A glutamate on a helix of Snakin-1, a cysteine-rich plant antimicrobial peptide, lay where the heavy and light chains of an antibody Fv met. Its charge paired with a light-chain arginine, while side chains from both chains packed around it. The structures described here were computed rather than measured, as was every verdict on whether a mutation strengthened, weakened or maintained binding.

Target sequence: MNSQYYIYPINSTDFCDSKCAVRCSKAGVQDRCLKYCGICCEKCHCVPSGTFGHKDECPCYRDMKNSKGKSKCP

Starting antibody: VH: QVQLVQSGAEVKKPGASVKVSCKASGYNFTSLNINWVRQAPGQGLEWMGLINPKSGSTNYAQKLQGRVTMTTDTSTSTAYMELRSLRSDDTAVYYCARESYGIGLAYWGQGTLVTVSS VL: DIQMTQSPSSLSASVGDRVTITCKASQNIDEDLGWYQQKPGKAPKRLIYSANLLSSGVPSRFSGSGSGTEFTLTISNLQPEDFATYYCQQVHSSPLTFGQGTKLEIK

The predicted pose of the binder on its target:
Amino acid sequence: MNSQYYIYPINSTDFCDSKCAVRCSKAGVQDRCLKYCGICCEKCHCVPSGTFGHKDECPCYRDMKNSKGKSKCP
Amino acid sequence: QVQLVQSGAEVKKPGASVKVSCKASGYNFTSLNINWVRQAPGQGLEWMGLINPKSGSTNYAQKLQGRVTMTTDTSTSTAYMELRSLRSDDTAVYYCARESYGIGLAYWGQGTLVTVSS
Amino acid sequence: DIQMTQSPSSLSASVGDRVTITCKASQNIDEDLGWYQQKPGKAPKRLIYSANLLSSGVPSRFSGSGSGTEFTLTISNLQPEDFATYYCQQVHSSPLTFGQGTKLEIK
Repeated sequence: MNSQYYIYPINSTDFCDSKCAVRCSKAGVQDRCLKYCGICCEKCHCVPSGTFGHKDECPCYRDMKNSKGKSKCP
Repeated sequence: QVQLVQSGAEVKKPGASVKVSCKASGYNFTSLNINWVRQAPGQGLEWMGLINPKSGSTNYAQKLQGRVTMTTDTSTSTAYMELRSLRSDDTAVYYCARESYGIGLAYWGQGTLVTVSS
Repeated sequence: DIQMTQSPSSLSASVGDRVTITCKASQNIDEDLGWYQQKPGKAPKRLIYSANLLSSGVPSRFSGSGSGTEFTLTISNLQPEDFATYYCQQVHSSPLTFGQGTKLEIK
């Protein structure tokens, strides 16, 4: 099982912090990226690989929407 | 497993200082801020401030500005909160807590009782 | 500074009841609100983050709602272990202020 795609319950905050640091490493506004990545990862226990794209790796993360119907998760 | 373990209870006289430690484990200590929150007996939670362990940058509650210093030692993964010029109304349980970006304080230390009495 | 005002300060309820606790921010905080439960002698436990998302391991009888300046915590089917003090906290901007707390007593 590839650990990049494994979803873990309980204690996911450390997982999310590590994955979001990588995901947001090239973001234009890092604090906002880290905030929404964290919100989404805490719910979904998954973050797509790389710094953009690959959202089909994490359907829950891919499908979260903001109030305007746009993707919530970076 | 993320853990925050704090130093033991302290009894102090007015005018003294206290320094509470908070040892973190189970995550990369420098990646997230440590917050300090206190609670006087029978009272609510009061945010005191935070420190970024990587940069050393701090943000303190205005009420405590000038009396509080928050520091870290990254070699021991330990945060410290020092409160000076203690008064009886500083009697409280002091907590350290780790934030996650924008989602609040998921992990808390066990608390440290500081009693200030003459 | 953003002031967080909780109501009521205390309430009593019976097992099986539905209770609602409210939190009002003095200015817009979007959805940047958490709810915490604290039992005597224990550190607070985060229940809700981002106004309405359950923390891991929190029973689904807890729910949060609201945005902007007004927020609620609802506990359905109240259980004996739910008697505690509940706090809201805004994480929109420093200082990260708490509400004054709501003590829930079970009859």

Numbering is sequential along each chain rather than by an antibody scheme. Antibody residues are marked heavy or light, and unmarked residues belong to the target. The glutamate was E42, on a helical stretch that also presented hydrophobic I39 and basic K35; another helix carried acidic D17. Each design was built on the template, the best sequence up to that point.

The first design combined heavy Y27D in CDR-H1 with heavy Y101F in CDR-H3. Heavy Y27 had grazed D14, and heavy Y101 had rested against L34. Affinity was expected to stay about the same. The aspartate made no lasting contact, and the phenylalanine lay against K35. In a shifted pose, light-chain hydrogen bonds to S67 and K72 appeared, perhaps offsetting losses that included the salt bridge from heavy R98 to D17. Neither mutation was kept.

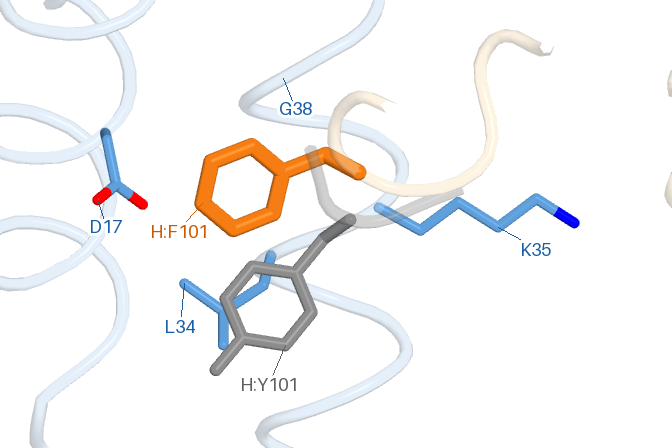
Heavy Y101F is shown near L34 and K35, with the old side chain gray, the new one orange and target residues blue. Here and below, any dashes link polar atoms that lie close in one sampled model; a bond that most other predictions lack is treated as absent in the text.

Heavy I103R put a positive charge in CDR-H3, where the isoleucine had packed against I39 and E42. This too was expected to preserve affinity, and the template stood. The arginine formed salt bridges with D17 and E42, but the pose moved, parting light R46 from E42 and light Y49 from I39. The new interactions probably just replaced old ones.

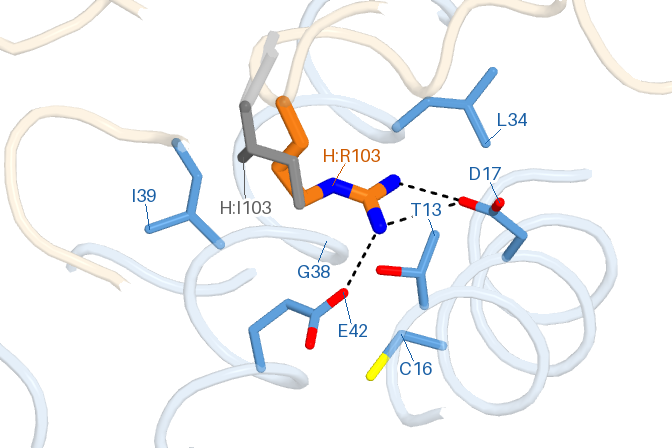
Heavy I103R is shown with target D17, G38, I39 and E42.

Also in CDR-H3, heavy G102S and heavy Y107D replaced a glycine that brushed K35 and a tyrosine that leaned on T13. The pair was expected to reduce affinity and was dropped. The serine touched I39 and hydrogen-bonded to E42, but the aspartate found no stable partner, and heavy I103 slipped off I39. The lost packing may have outweighed the gains.

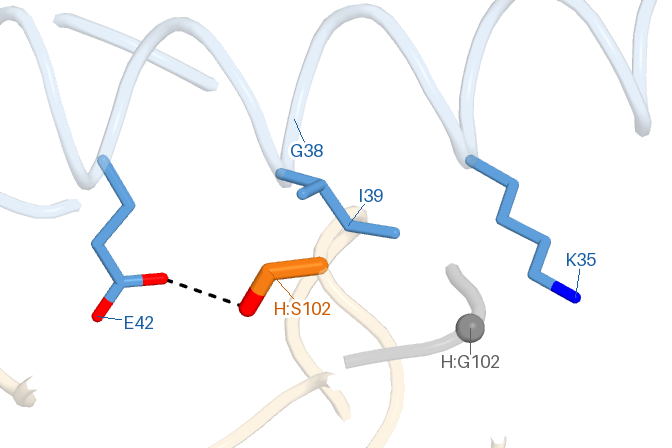
Heavy G102S is shown with target K35, I39 and E42, the old binder laid onto the new pose.

Heavy Y101G removed the ring that lay against L34. The expected result was reduced affinity, and the antibody could not be placed reliably on the target. Since phenylalanine had been tolerated here, the position seemed to need bulk, though glycine might also have made the loop too flexible.

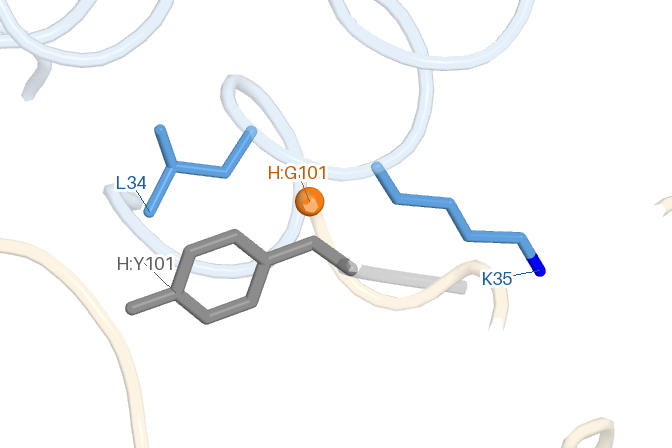
Heavy Y101G is shown beside target L34 and K35.

Heavy I103R returned, again replacing the contact with I39 and E42, now alongside light D32A, which removed a CDR-L1 salt bridge to K35. Together they were expected to reduce affinity. The arginine bridged to D17 and E42 as before, while the alanine engaged nothing consistently. Because the arginine alone had been neutral, the missing charge pair with K35 was the likely cause.

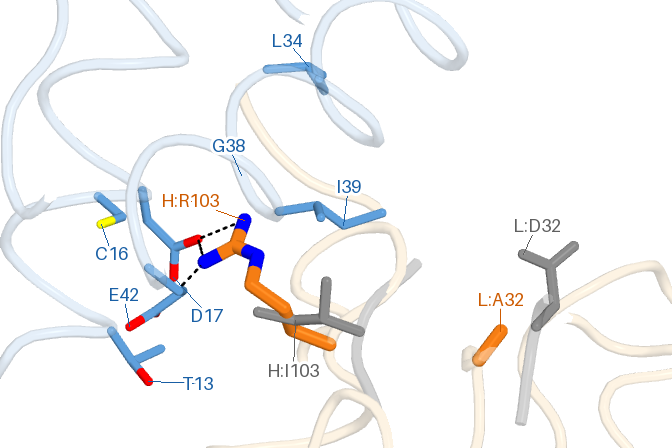
Heavy I103R and light D32A are shown with target D17, G38, I39 and E42.

Heavy Y107G and light Y49V each took away a tyrosine. The former had touched T13; the latter, a framework residue, had covered I39 and E42 and hydrogen-bonded to the K43 backbone. Affinity was expected to fall. No dependable pose emerged, so the loss of aromatic packing was only a plausible explanation, and neither mutation could be singled out.

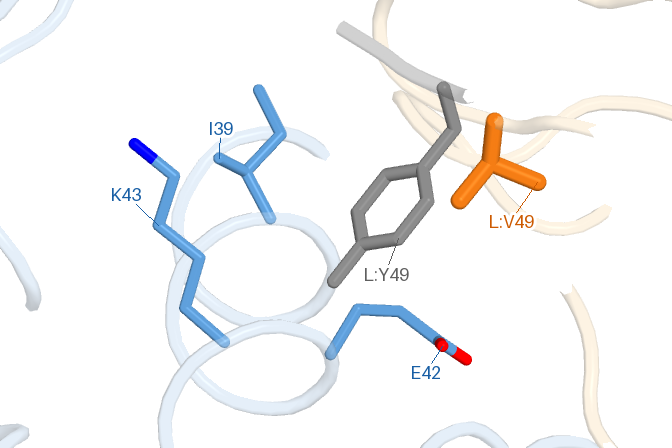
Light Y49V is shown with target I39, E42 and K43.

Heavy L32K, still on the starting sequence, changed a CDR-H1 leucine that sat against D17. It was expected to enhance affinity, and this design became the template. The lysine formed a salt bridge with D17, which heavy R98 gave up, and an amine probably suited that carboxylate better than a hydrocarbon had. As the pose shifted, light E31 hydrogen-bonded to the S67 backbone and light S50 to K72, and light L53 settled on M64. Heavy Y107 left T13, and light S50 left I39.

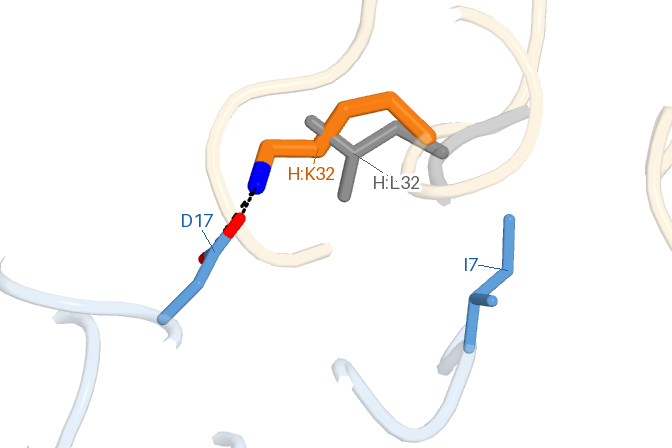
Heavy L32K is shown with target I7 and D17, the old binder laid onto the new pose.

Heavy N33I in CDR-H1 and light N52D in CDR-L2 altered residues with no persistent hold on the target. Enhanced affinity was expected, and both joined the template. Neither new side chain made a steady contact either, so the contacts did not explain the gain or show which mutation mattered.

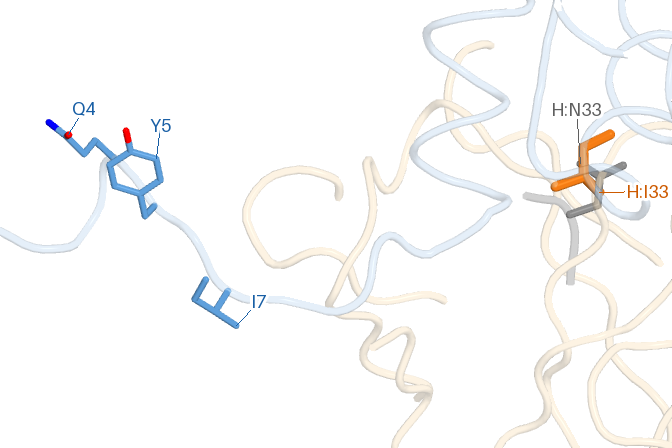
Heavy N33I is shown with target Q4, Y5 and I7.

Light D32E lengthened the acid that paired with K35 by one methylene. The mutation was expected to reduce affinity and was discarded. The glutamate kept the salt bridge and even packed against the lysine. Its extra flexibility or a less favorable geometry may have been the cost, a reminder that conserving charge need not conserve fit.

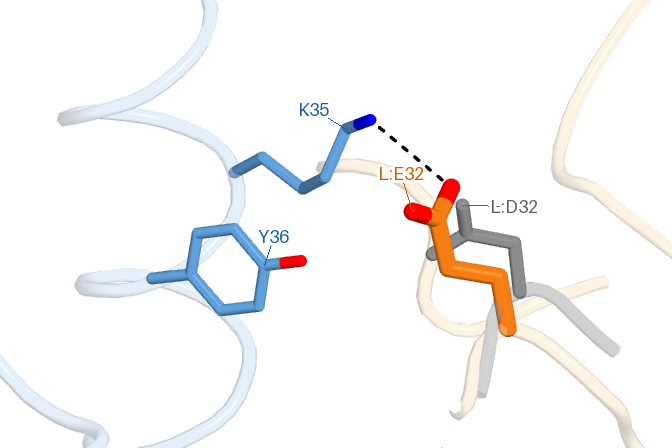
Light D32E is shown beside target K35 and Y36.

Heavy Y27H came with heavy R98W, at the base of CDR-H3. In this template, neither old residue touched the target consistently. The expectation was a reduction in affinity. The histidine packed against D14 and hydrogen-bonded to it, while the tryptophan stayed unengaged. These contacts did not account for the loss, which might have arisen within the antibody's own loops.

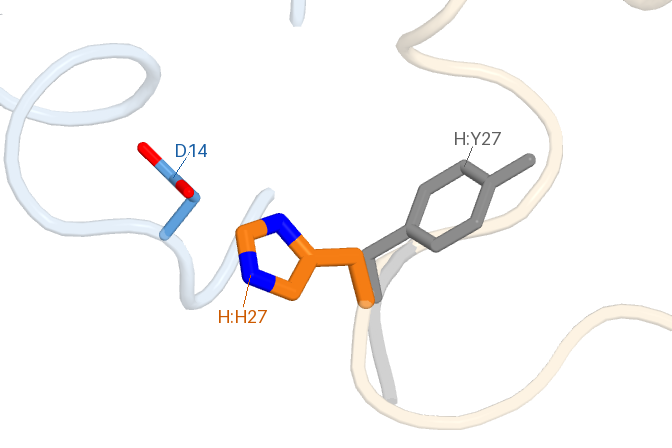
Heavy Y27H is shown with target D14, the old binder laid onto the new pose.

Light D32W and light S50W put large rings in place of the salt bridge to K35 and the CDR-L2 hydrogen bond to K72. This design was expected to reduce affinity sharply. Both tryptophans lay against Y36 and I39, the first also meeting K35 and the second K72. The pose moved, taking heavy Y101 off L34 and heavy I103 off E42. Bulk apparently made a poor substitute for the lysines' polar partners.

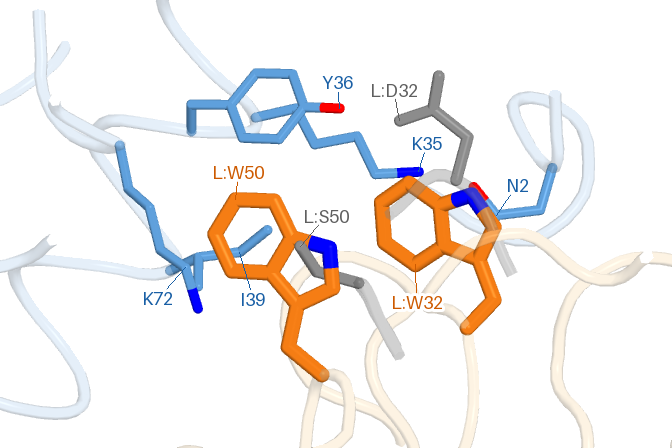
Light D32W and light S50W are shown with target K35, Y36, I39 and K72.

Heavy Y27V and heavy R98G shrank two side chains that lacked a steady target partner. They were expected to lower affinity. The valine only skimmed D14, the glycine made no lasting contact, and the pose shifted. One or both original residues may have helped to hold the heavy-chain loops in shape.

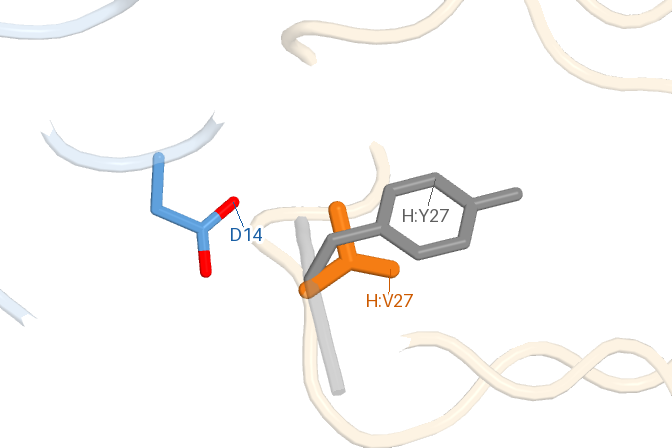
Heavy Y27V is shown near target D14.

Heavy Y27E changed the same unengaged tyrosine, while heavy K32R replaced the lysine paired with D17. A drop in affinity was expected. The arginine maintained the salt bridge, but the glutamate came close to the likewise negative D14. Repulsion was a reasonable explanation, although loss of the tyrosine or a poorer fit by arginine could not be excluded.

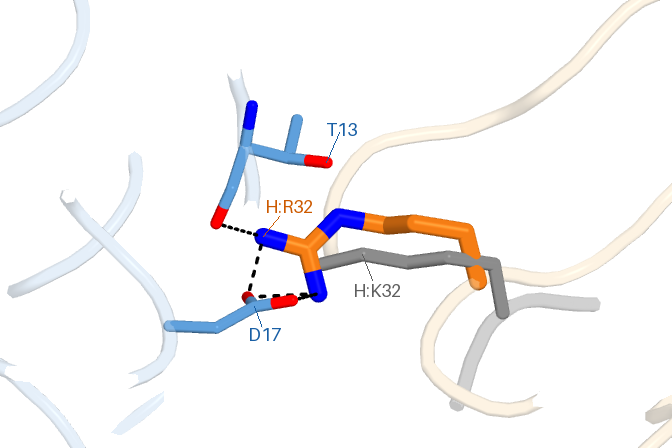
Heavy K32R is shown with target T13 and D17.

Heavy K32N and heavy R98Y removed two positive charges, the lysine bridging to D17 and the arginine that had once done so. Affinity was expected to be greatly reduced, and no trustworthy pose was found. Leaving D17 without either cationic partner was a likely reason. The template remained unchanged.

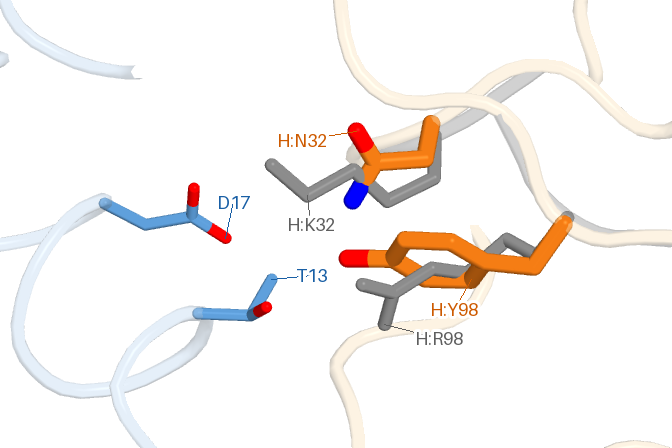
Heavy K32N and heavy R98Y are shown with target T13 and D17, the variant laid onto the earlier design's pose.

Heavy I103R was next paired with heavy G104Q. The isoleucine had packed against I39 and E42, and the glycine had no regular contact. The combination was expected to enhance affinity and became the template. This time the arginine merely brushed Y5 and Y6, and the glutamine had no stable partner. In a new pose, heavy S100 hydrogen-bonded to E42, and heavy Y101 left L34 to pack against C16 and hydrogen-bond to D14, while light E31 released S67. The benefit probably came from reseating CDR-H3, and could not be assigned to either mutation alone.

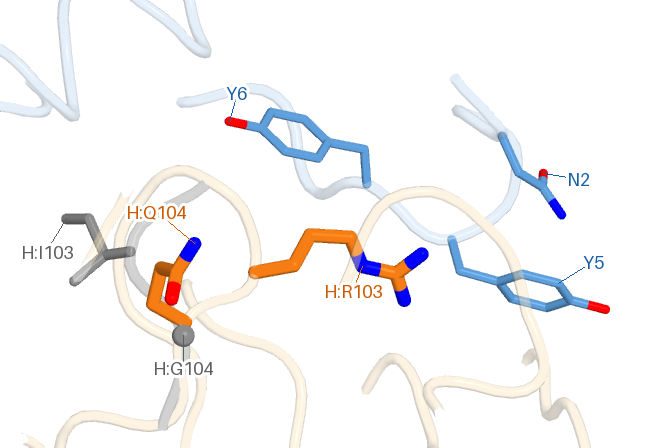
Heavy I103R and heavy G104Q are shown with target N2, Y5 and Y6, the old binder laid onto the new pose.

Heavy S31Q and heavy I33V modified CDR-H1, where the serine lightly touched I7 and D17 and the isoleucine now rested on Y5 and I7. Little change in affinity was expected, and neither was kept. The glutamine skimmed I7 through I10 as well as D17, while the valine held I7 but lost Y5. Small gains and losses may have cancelled.

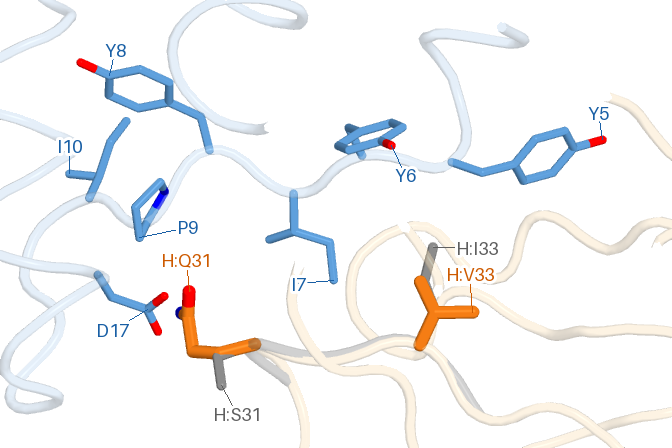
Heavy S31Q and heavy I33V are shown with target Y5 through I10 and D17.

Heavy G102L added a branched side chain where glycine had just grazed K35 and I39. It was expected to reduce affinity severely. The leucine packed against K35 and light S50 regained I39, but heavy Y101 lost both its packing on I39 and its hydrogen bond to the D17 backbone. Glycine's small size or backbone freedom probably allowed the neighboring tyrosine to settle.

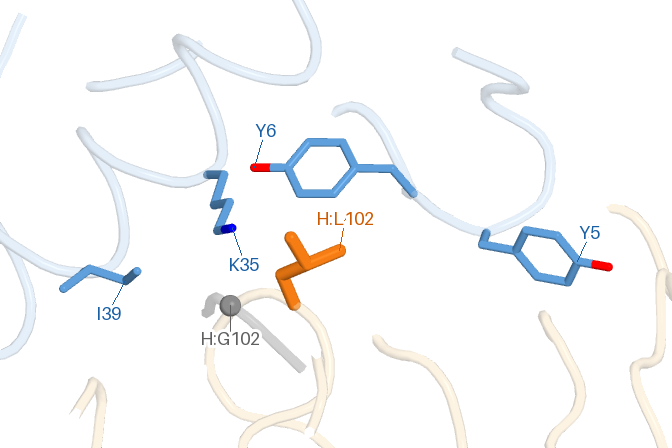
Heavy G102L is shown with target Y5, Y6, K35 and I39.

Heavy G102R replaced the same glycine near K35 and I39, and light L53E replaced the CDR-L2 leucine lying on M64. A large reduction in affinity was expected, and the complex could not be modelled with confidence. Crowding in CDR-H3 and a charge placed against methionine could each have contributed. Neither mutation was adopted.

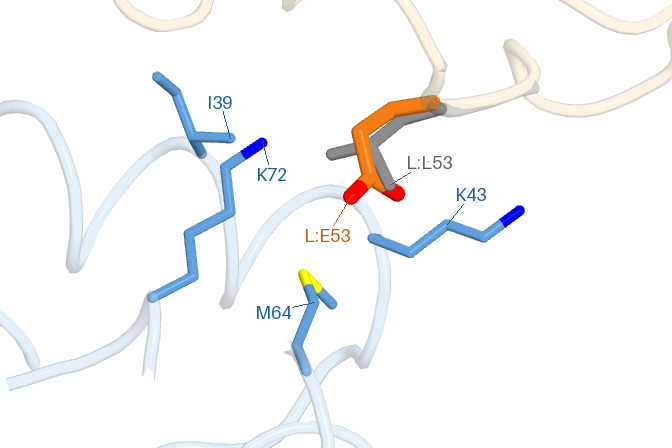
Light L53E is shown with target K43, M64 and K72, the variant laid onto the earlier design's pose.

The best design overall carried heavy L32K, heavy N33I, heavy I103R, heavy G104Q and light N52D. Together these were expected to enhance affinity greatly over the starting antibody, and the interface was predicted with confidence.

Final antibody: VH: QVQLVQSGAEVKKPGASVKVSCKASGYNFTSKIINWVRQAPGQGLEWMGLINPKSGSTNYAQKLQGRVTMTTDTSTSTAYMELRSLRSDDTAVYYCARESYGRQLAYWGQGTLVTVSS VL: DIQMTQSPSSLSASVGDRVTITCKASQNIDEDLGWYQQKPGKAPKRLIYSADLLSSGVPSRFSGSGSGTEFTLTISNLQPEDFATYYCQQVHSSPLTFGQGTKLEIK

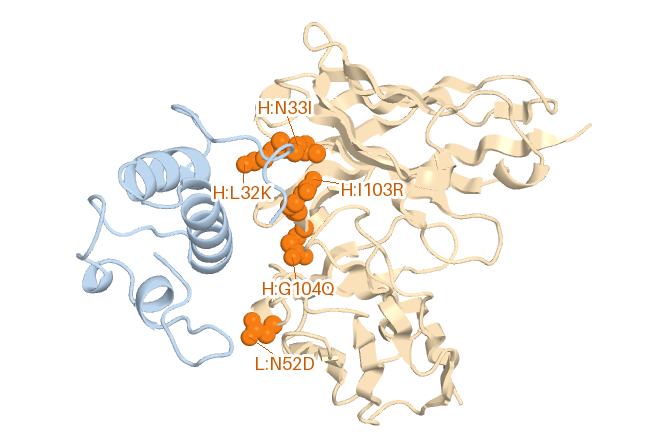
The whole final complex is shown with the target pale blue, the binder pale orange and the side chains that differ from the start as orange spheres.

The predictions favored a binder that matched Snakin-1's charges: lysine at heavy 32 for D17, arginine at light 46 for E42, and aspartate rather than glutamate at light 32 for K35. Tyrosines supplied the central packing. Heavy Y101 spanned C16, D17, G38, I39 and E42 and hydrogen-bonded to D14 and D17, while light Y49 covered I39, E42 and K43. Around them, hydrophobic heavy I33 met Y5 and I7, heavy L50 met Y5, and light L53 met M64. Small polar side chains at heavy 100 and light 50 hydrogen-bonded to E42 and K72, respectively.

The predictions also favored keeping glycine at heavy 102 and, on the weaker evidence of paired mutations, heavy Y27 and heavy R98. They went against designs that stripped the central tyrosines, left D17 without a cation, placed an acid beside D14 or M64, or swapped the polar partners of K35 and K72 for bulky rings.